The starting design was a 72-residue minibinder that laid its first helix and first strand against a dodecin domain-containing protein from Herbaspirillum. None of the binders here was made or tested, so all structures and binding effects are predictions.

Target: MNERKLDNSNTYKIIEVVGSSPNSSDDAIRNALADVVKTVKHVDWFEVTQCRGHVENGSIGHFQVGLKIGFRVEA

Starting design: DREEQRRFLRLADAVIREVARHTDEDVSVYLTQNPESFTIHLRDRDGEARLEVSKGMPIEEVLELVREVLAQ

A model of the two together, with the target as the first chain:
């Protein structure tokens, strides 16, 4: 069987980004996704890889979330 | 999966906020996921500590461990 034109051989890329927010990790993710979708089509999924916070003088500067974002490349 | 990612994010925020409540030092907090556990790294000017906690551990128990580390 060799129906290559019906195979829909999709190519996916993964980019790694860091979202940031002074409010929460959830907001950091929302910020990152909102920015990425402005220039990247077909964003399909994301995976949280890490969370970070820098604490300084009893205050949180920012919540940061590392993400892998998967998207399909158009043929 | 989605529920585990949400649990991880809630834990991460809770840990970061707990650190802020319990120290005047500059501390970097860094959390990652493993198949059966979460790893929590705490780093200040004097050194670093690493906690590995099961994903089933109640958040309050995790925070108690974090407080013990900060007290050292």
């Amino acid at each position: 069987m060799n129906e290559r034109k019906l195979d829909n051989s999709n190519t996916y890329k993964i980019i790694e980004v860091v979202g940031s927010s002074p409010n929460s990790s959830d907001d950091a993710i929302r910020n990152a996704l909102a920015d990425v979708v402005k220039t990247v089509k077909h964003v399909d999924w994301f995976e949280v890889t890490q969370c970070r916070g820098h604490v300084e003088n009893g205050s949180i500067g920012h919540f940061q979330v590392g993400l892998k974002i998967g998207f399909r490349v158009e043929a | 999966d989605r529920e585990e990612q949400r649990r991880f994010l809630r834990l991460a925020d809770a840990v970061i906020r707990e650190v802020a409540r319990h120290t005047d030092e500059d501390v970097s907090v860094y959390l990652t996921q493993n198949p059966e556990s979460f790893t929590i790294h705490l780093r200040d000017r004097d050194g670093e500590a690493r906690l590995e906690v099961s994903k089933g551990m109640p958040i309050e128990e995790v925070l108690e461990l974090v407080r013990e580390v900060l007290a050292q």

The binder's strand paired with a target strand through backbone hydrogen bonds to C51, G53 and V55. Alongside it, the helix covered a largely nonpolar target surface that included V48, I60 and F63. Each new design was built from, and compared with, the best one so far, called the parent.

The first design combined L9M and A12R in the helix, where L9 had rested against target I29 and V48, and A12 against target C51. The result was a large predicted loss, with no reliable placement for the binder. A long, charged arginine probably fitted poorly in an alanine's space, though the methionine may have contributed.

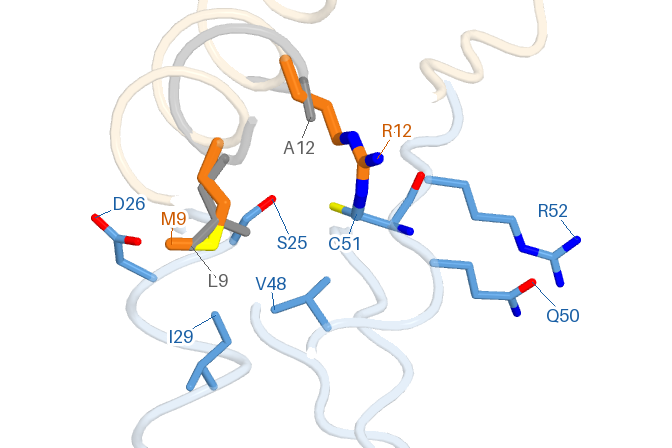
L9M and A12R near target I29, V48 and C51, with old side chains gray, new ones orange and target residues blue. Throughout, dashed lines are the polar contacts of just the one model drawn; the description keeps to bonds found in a majority of the models.

Farther along the helix, I16Q replaced an isoleucine nestled against target G53, I60 and F63. The calculation strongly disfavored it and settled on no convincing complex. Burying a polar amide in this greasy patch likely cost hydrogen bonds to water without supplying replacements.

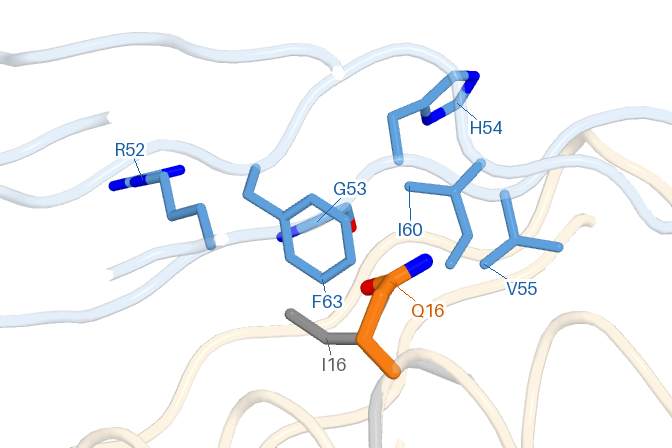
I16Q overlaid on the parent's pose, near target G53, I60 and F63.

D13L swapped out a helix aspartate that touched target F63 and hydrogen-bonded to both the backbone and side chain of target S25. This design ranked lower, and its binding position was uncertain. Leucine is similar in shape but cannot accept hydrogen bonds, which suggests that the link to the serine mattered.

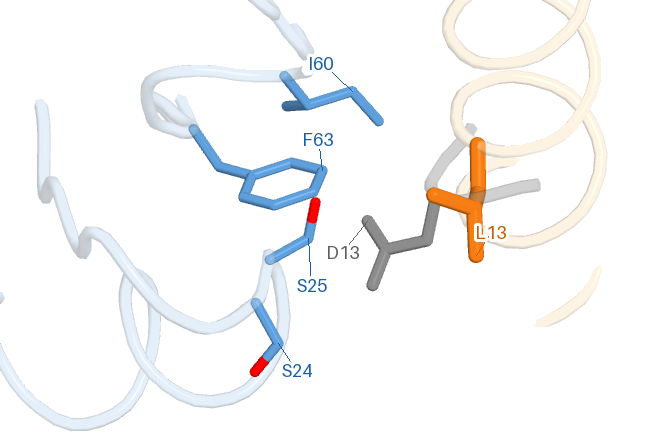
D13L beside target S25 and F63.

Next came D26E with Y30F. In the binder's loop, D26 had leaned on the similarly charged target E56, while Y30 in the strand lay against target Q50 and R52 and hydrogen-bonded to the former. The pair brought a predicted gain and became the parent. E26 stayed near target E56 but added a hydrogen bond to target H54, and F30 kept the ring's packing without the hydrogen bond. Binder D24 also gained a backbone bond to target N57. Glutamate's longer reach may have helped, but neither change was tried alone.

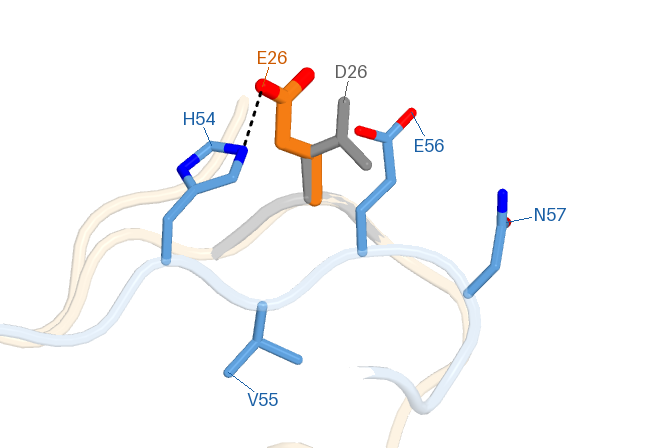
Binder D26E beside target H54 and E56.

R17M and L31W altered helix and strand together. R17 had hydrogen-bonded to the backbone of target N23 and lain across target I60 and F63; L31 had paired and packed with target C51. Binding was predicted to diminish sharply, and no dependable arrangement emerged. Losing arginine's hydrogen bond, crowding the strand with tryptophan, or both could have been responsible.

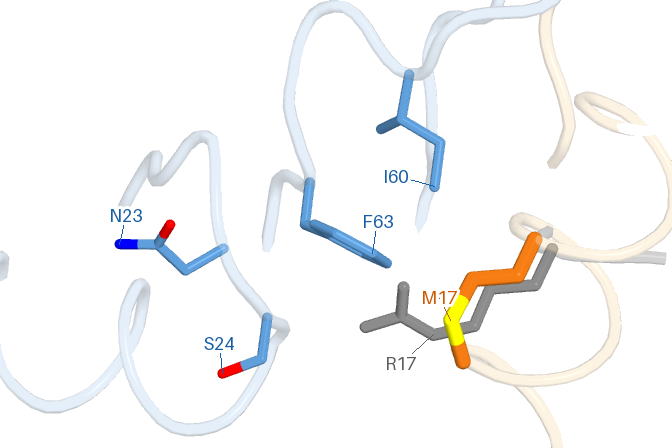
R17M near target N23, I60 and F63.

E26K reversed the charge of the loop glutamate that contacted target H54 and E56. The ranking hardly moved, and the parent stayed. Lysine touched only target E56, so relief from charge repulsion may have offset the lost hydrogen bond.

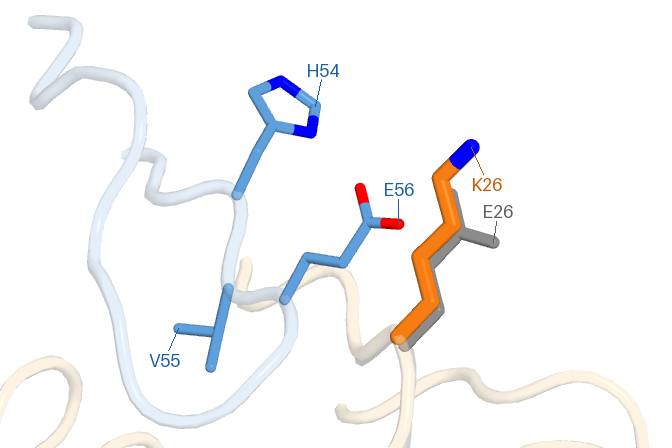
E26K beside target H54 and E56.

The same loop then received E25R and E26I. E25 had only grazed target V55, E56 and N57, whereas E26 had its hydrogen bond to target H54. Together they were expected to reduce affinity. R25 found no lasting partner and I26 merely brushed target V55. Binder S28 gained a hydrogen bond to target R52, but binder R43 brought a like charge near that residue, and the binder lost contacts at V19, D24 and L31. The interface seems to have shifted beyond the loop itself.

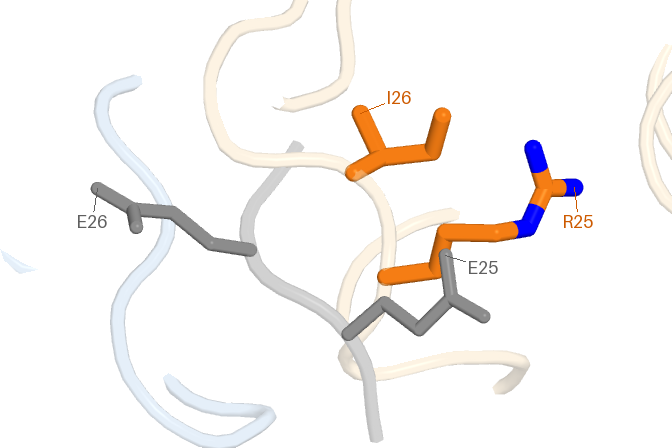
E25R and E26I, with the parent overlaid on the new pose.

I16K and V29A changed two residues that met at target G53: I16 packed there and against target I60 and F63, while V29 bonded through its backbone. The design ranked far lower and could not be placed with confidence. Burying lysine's charge was a likely cause, although trimming the valine may also have loosened the packing.

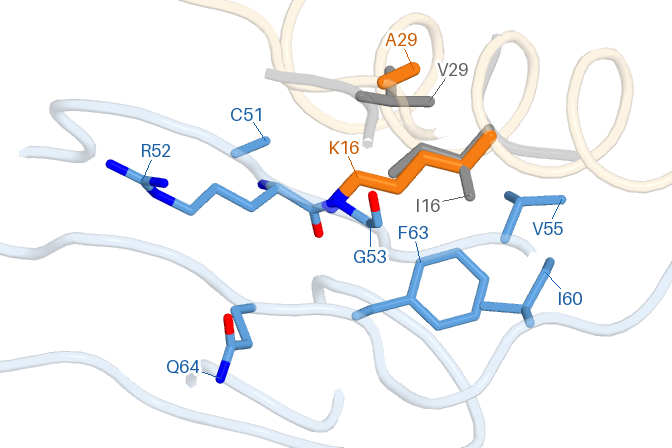
I16K and V29A overlaid on the parent's pose, near target G53, I60 and F63.

D24H replaced the loop residue whose backbone bonded to that of target N57. Predicted binding was essentially unchanged, and the change was not kept. Histidine made the same bond, as one might expect of a contact that does not use the side chain.

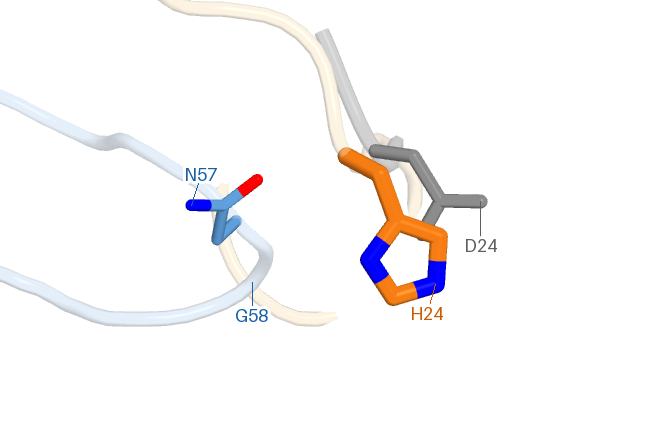
D24H near target N57 and G58.

Back in the helix, I16S was paired with A20W. I16 had covered target G53, I60 and F63, and A20 had sat against target V55 and I60. A large predicted loss followed, with no trustworthy model of the complex. Serine probably left the nonpolar patch unfilled, while tryptophan may have been too large for its site.

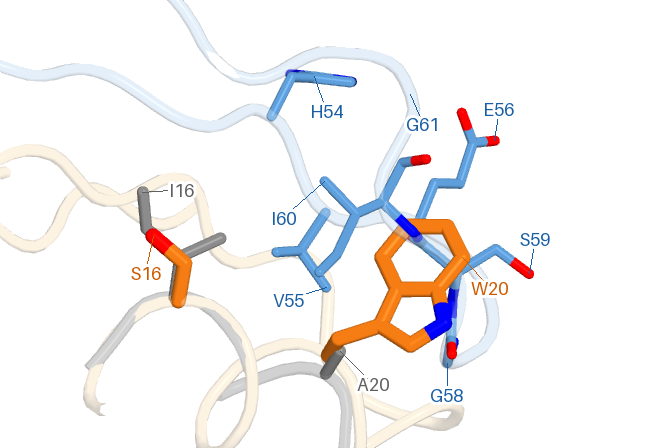
I16S and A20W overlaid on the parent's pose, near target V55 and I60.

Another design joined A20M, at the alanine facing target V55 and I60, with F30Q, at the ring lying on target Q50 and R52. It was heavily disfavored by the calculation. M20 extended its contacts to target G58 and S59, and Q30 hydrogen-bonded to target R52 but left target Q50. Binder Q5 and Q33 found new bonds to the target backbone, yet Q5 lost its packing on target V48 and binder D13 lost its bonds to target S25. Extra bulk at position 20 may have displaced the helix, though removing the ring could also have mattered.

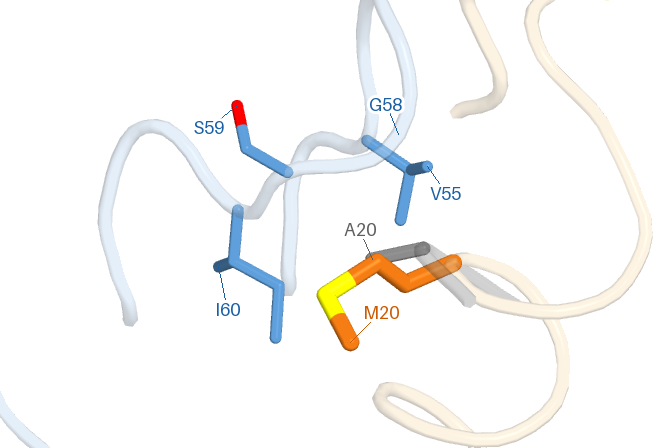
A20M among target V55, G58, S59 and I60.

D13E lengthened the helix aspartate that bonded to target S25 and touched target F63. The change was predicted to diminish binding. Glutamate kept those contacts, but binder R17 lost its hold on target N23 and F63, and binder L31 no longer packed against target C51. Accommodating the extra carbon apparently disturbed the fit elsewhere.

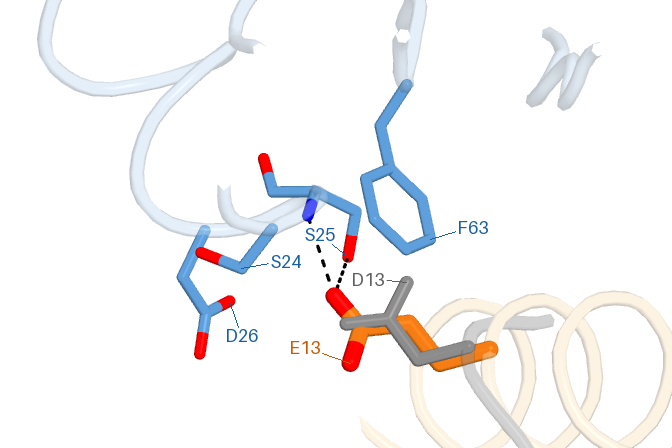
D13E beside target S25 and F63.

L9I moved the branch point of a helix side chain that, in the parent, touched target I29, V48 and V65. The design ranked about level, so leucine stayed. Isoleucine traded target V65 for target S25, which seems to have been an even exchange.

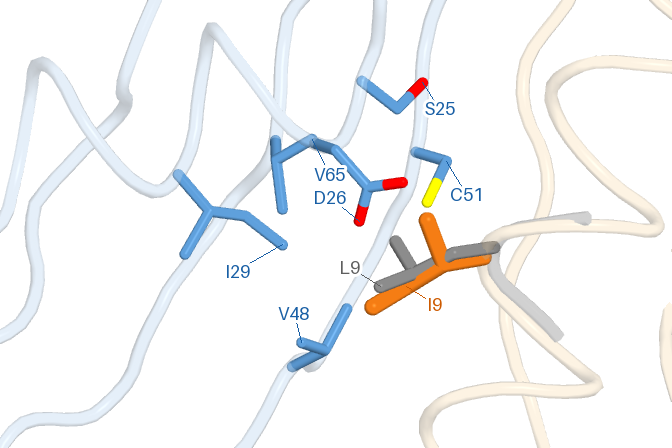
L9I near target S25, I29, V48 and V65.

In the strand, V27I enlarged a residue whose backbone paired with target V55. The calculation showed no real preference, and the parent was retained. The pairing persisted, presumably because both residues suit a strand, and binder S28 picked up a hydrogen bond to target H54 without evident benefit.

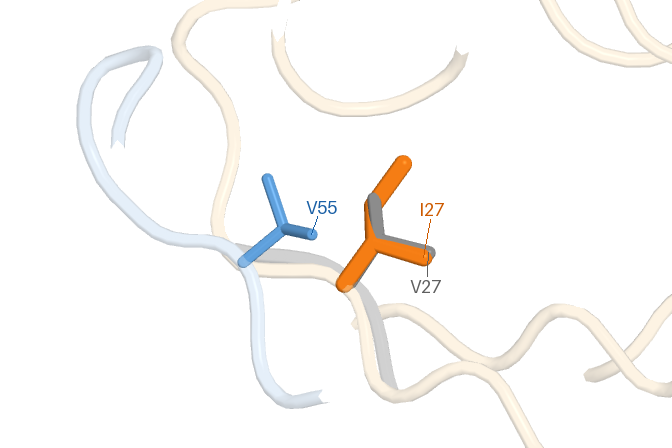
V27I beside target V55.

Q5H and Q33Y replaced two glutamines, one in the helix and one in the strand, that both hydrogen-bonded to the backbone of target V48; Q5 also packed against it. Affinity was expected to fall steeply. H5 nevertheless kept the old contacts, while Y33 switched to backbone pairing and packing with target T49. These contacts did not explain so large a loss.

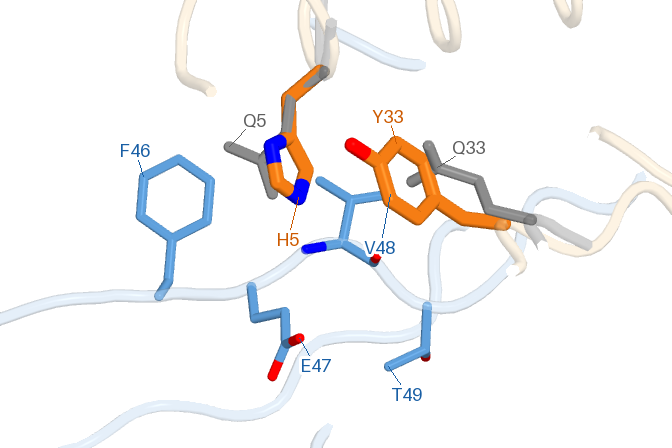
Q5H and Q33Y near target V48 and T49.

E26T put a short, neutral residue in place of the loop glutamate that reached target H54 and E56. It made little predicted difference and was not carried forward. Threonine only skimmed the target, suggesting that the glutamate's hydrogen bond was dispensable, at least when its unfavorable charge went too.

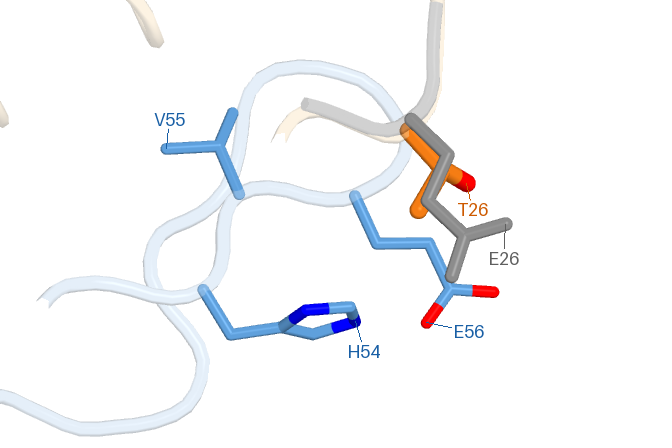
E26T near target H54, V55 and E56.

V29I added one carbon to the strand residue whose backbone bonded to target G53. This was predicted to boost binding, and the design became the parent. The isoleucine preserved the bond and now packed against target G53 and V55, probably filling space that valine had left open.

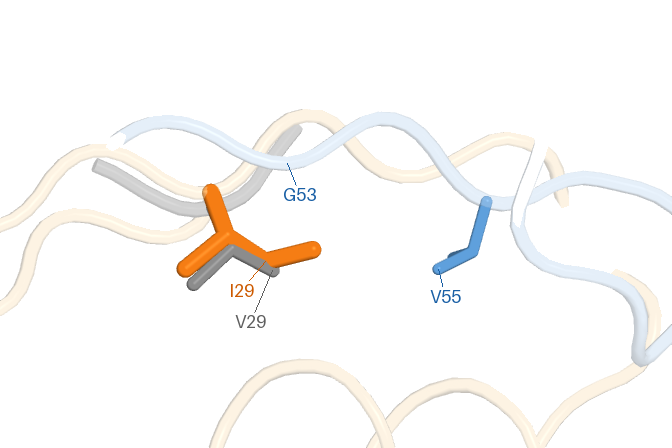
V29I against target G53 and V55.

V27Y placed an aromatic ring at the strand position paired with target V55. The design ranked higher and took over as parent. Tyrosine showed the same backbone bond and no new target contact, so the contacts left this gain unexplained.

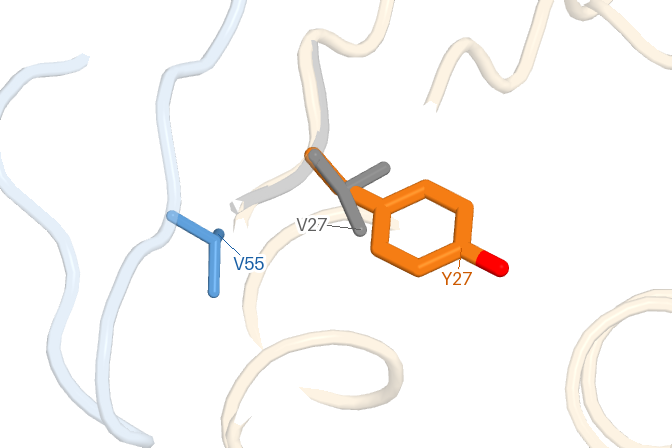
V27Y beside target V55.

E25M removed the charge from a loop residue at the fringe of target V55, E56 and N57. The predicted effect was neutral, leaving the parent in place. Methionine made the same glancing contacts, probably too slight for its nonpolar character to count.

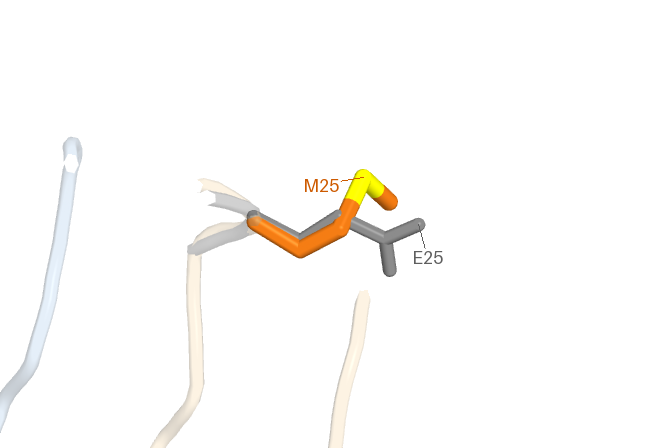
E25M in the binder's loop.

The best design overall carried D26E, V27Y, V29I and Y30F. It ranked far above the starting design, with a confidently predicted interface.

Final design: DREEQRRFLRLADAVIREVARHTDEEYSIFLTQNPESFTIHLRDRDGEARLEVSKGMPIEEVLELVREVLAQ

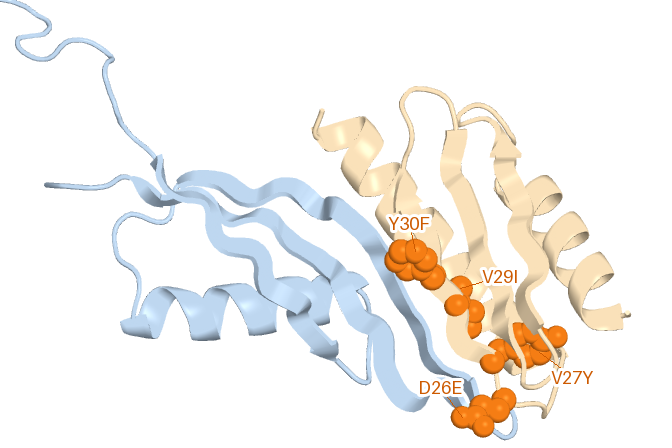
The final complex, with the target pale blue, the binder pale orange and side chains that differ from the start as orange spheres.

For this target, the predictions favored a binder strand whose backbone paired with target V55, G53 and C51 through positions 27, 29 and 31, extended by a loop bond from position 24 to target N57. Tyrosine was preferred at 27 and isoleucine at 29, and the best design kept an aromatic ring at 30 over target Q50 and R52. On the binder's helix, they favored nonpolar isoleucine at 16 against target I60 and F63, a short aspartate at 13 to bond with target S25, and either leucine or isoleucine at 9.

The clearest things to avoid were a polar residue at binder position 16 and a longer or nonpolar one at 13. Designs that enlarged the binder's A12 or A20, or replaced its R17 and L31 or Q5 and Q33, also ranked far lower, though that evidence came only from paired changes. The binder's loop at positions 24 to 26 offered the most freedom, tolerating each single change tried, although E25R and E26I together were disfavored.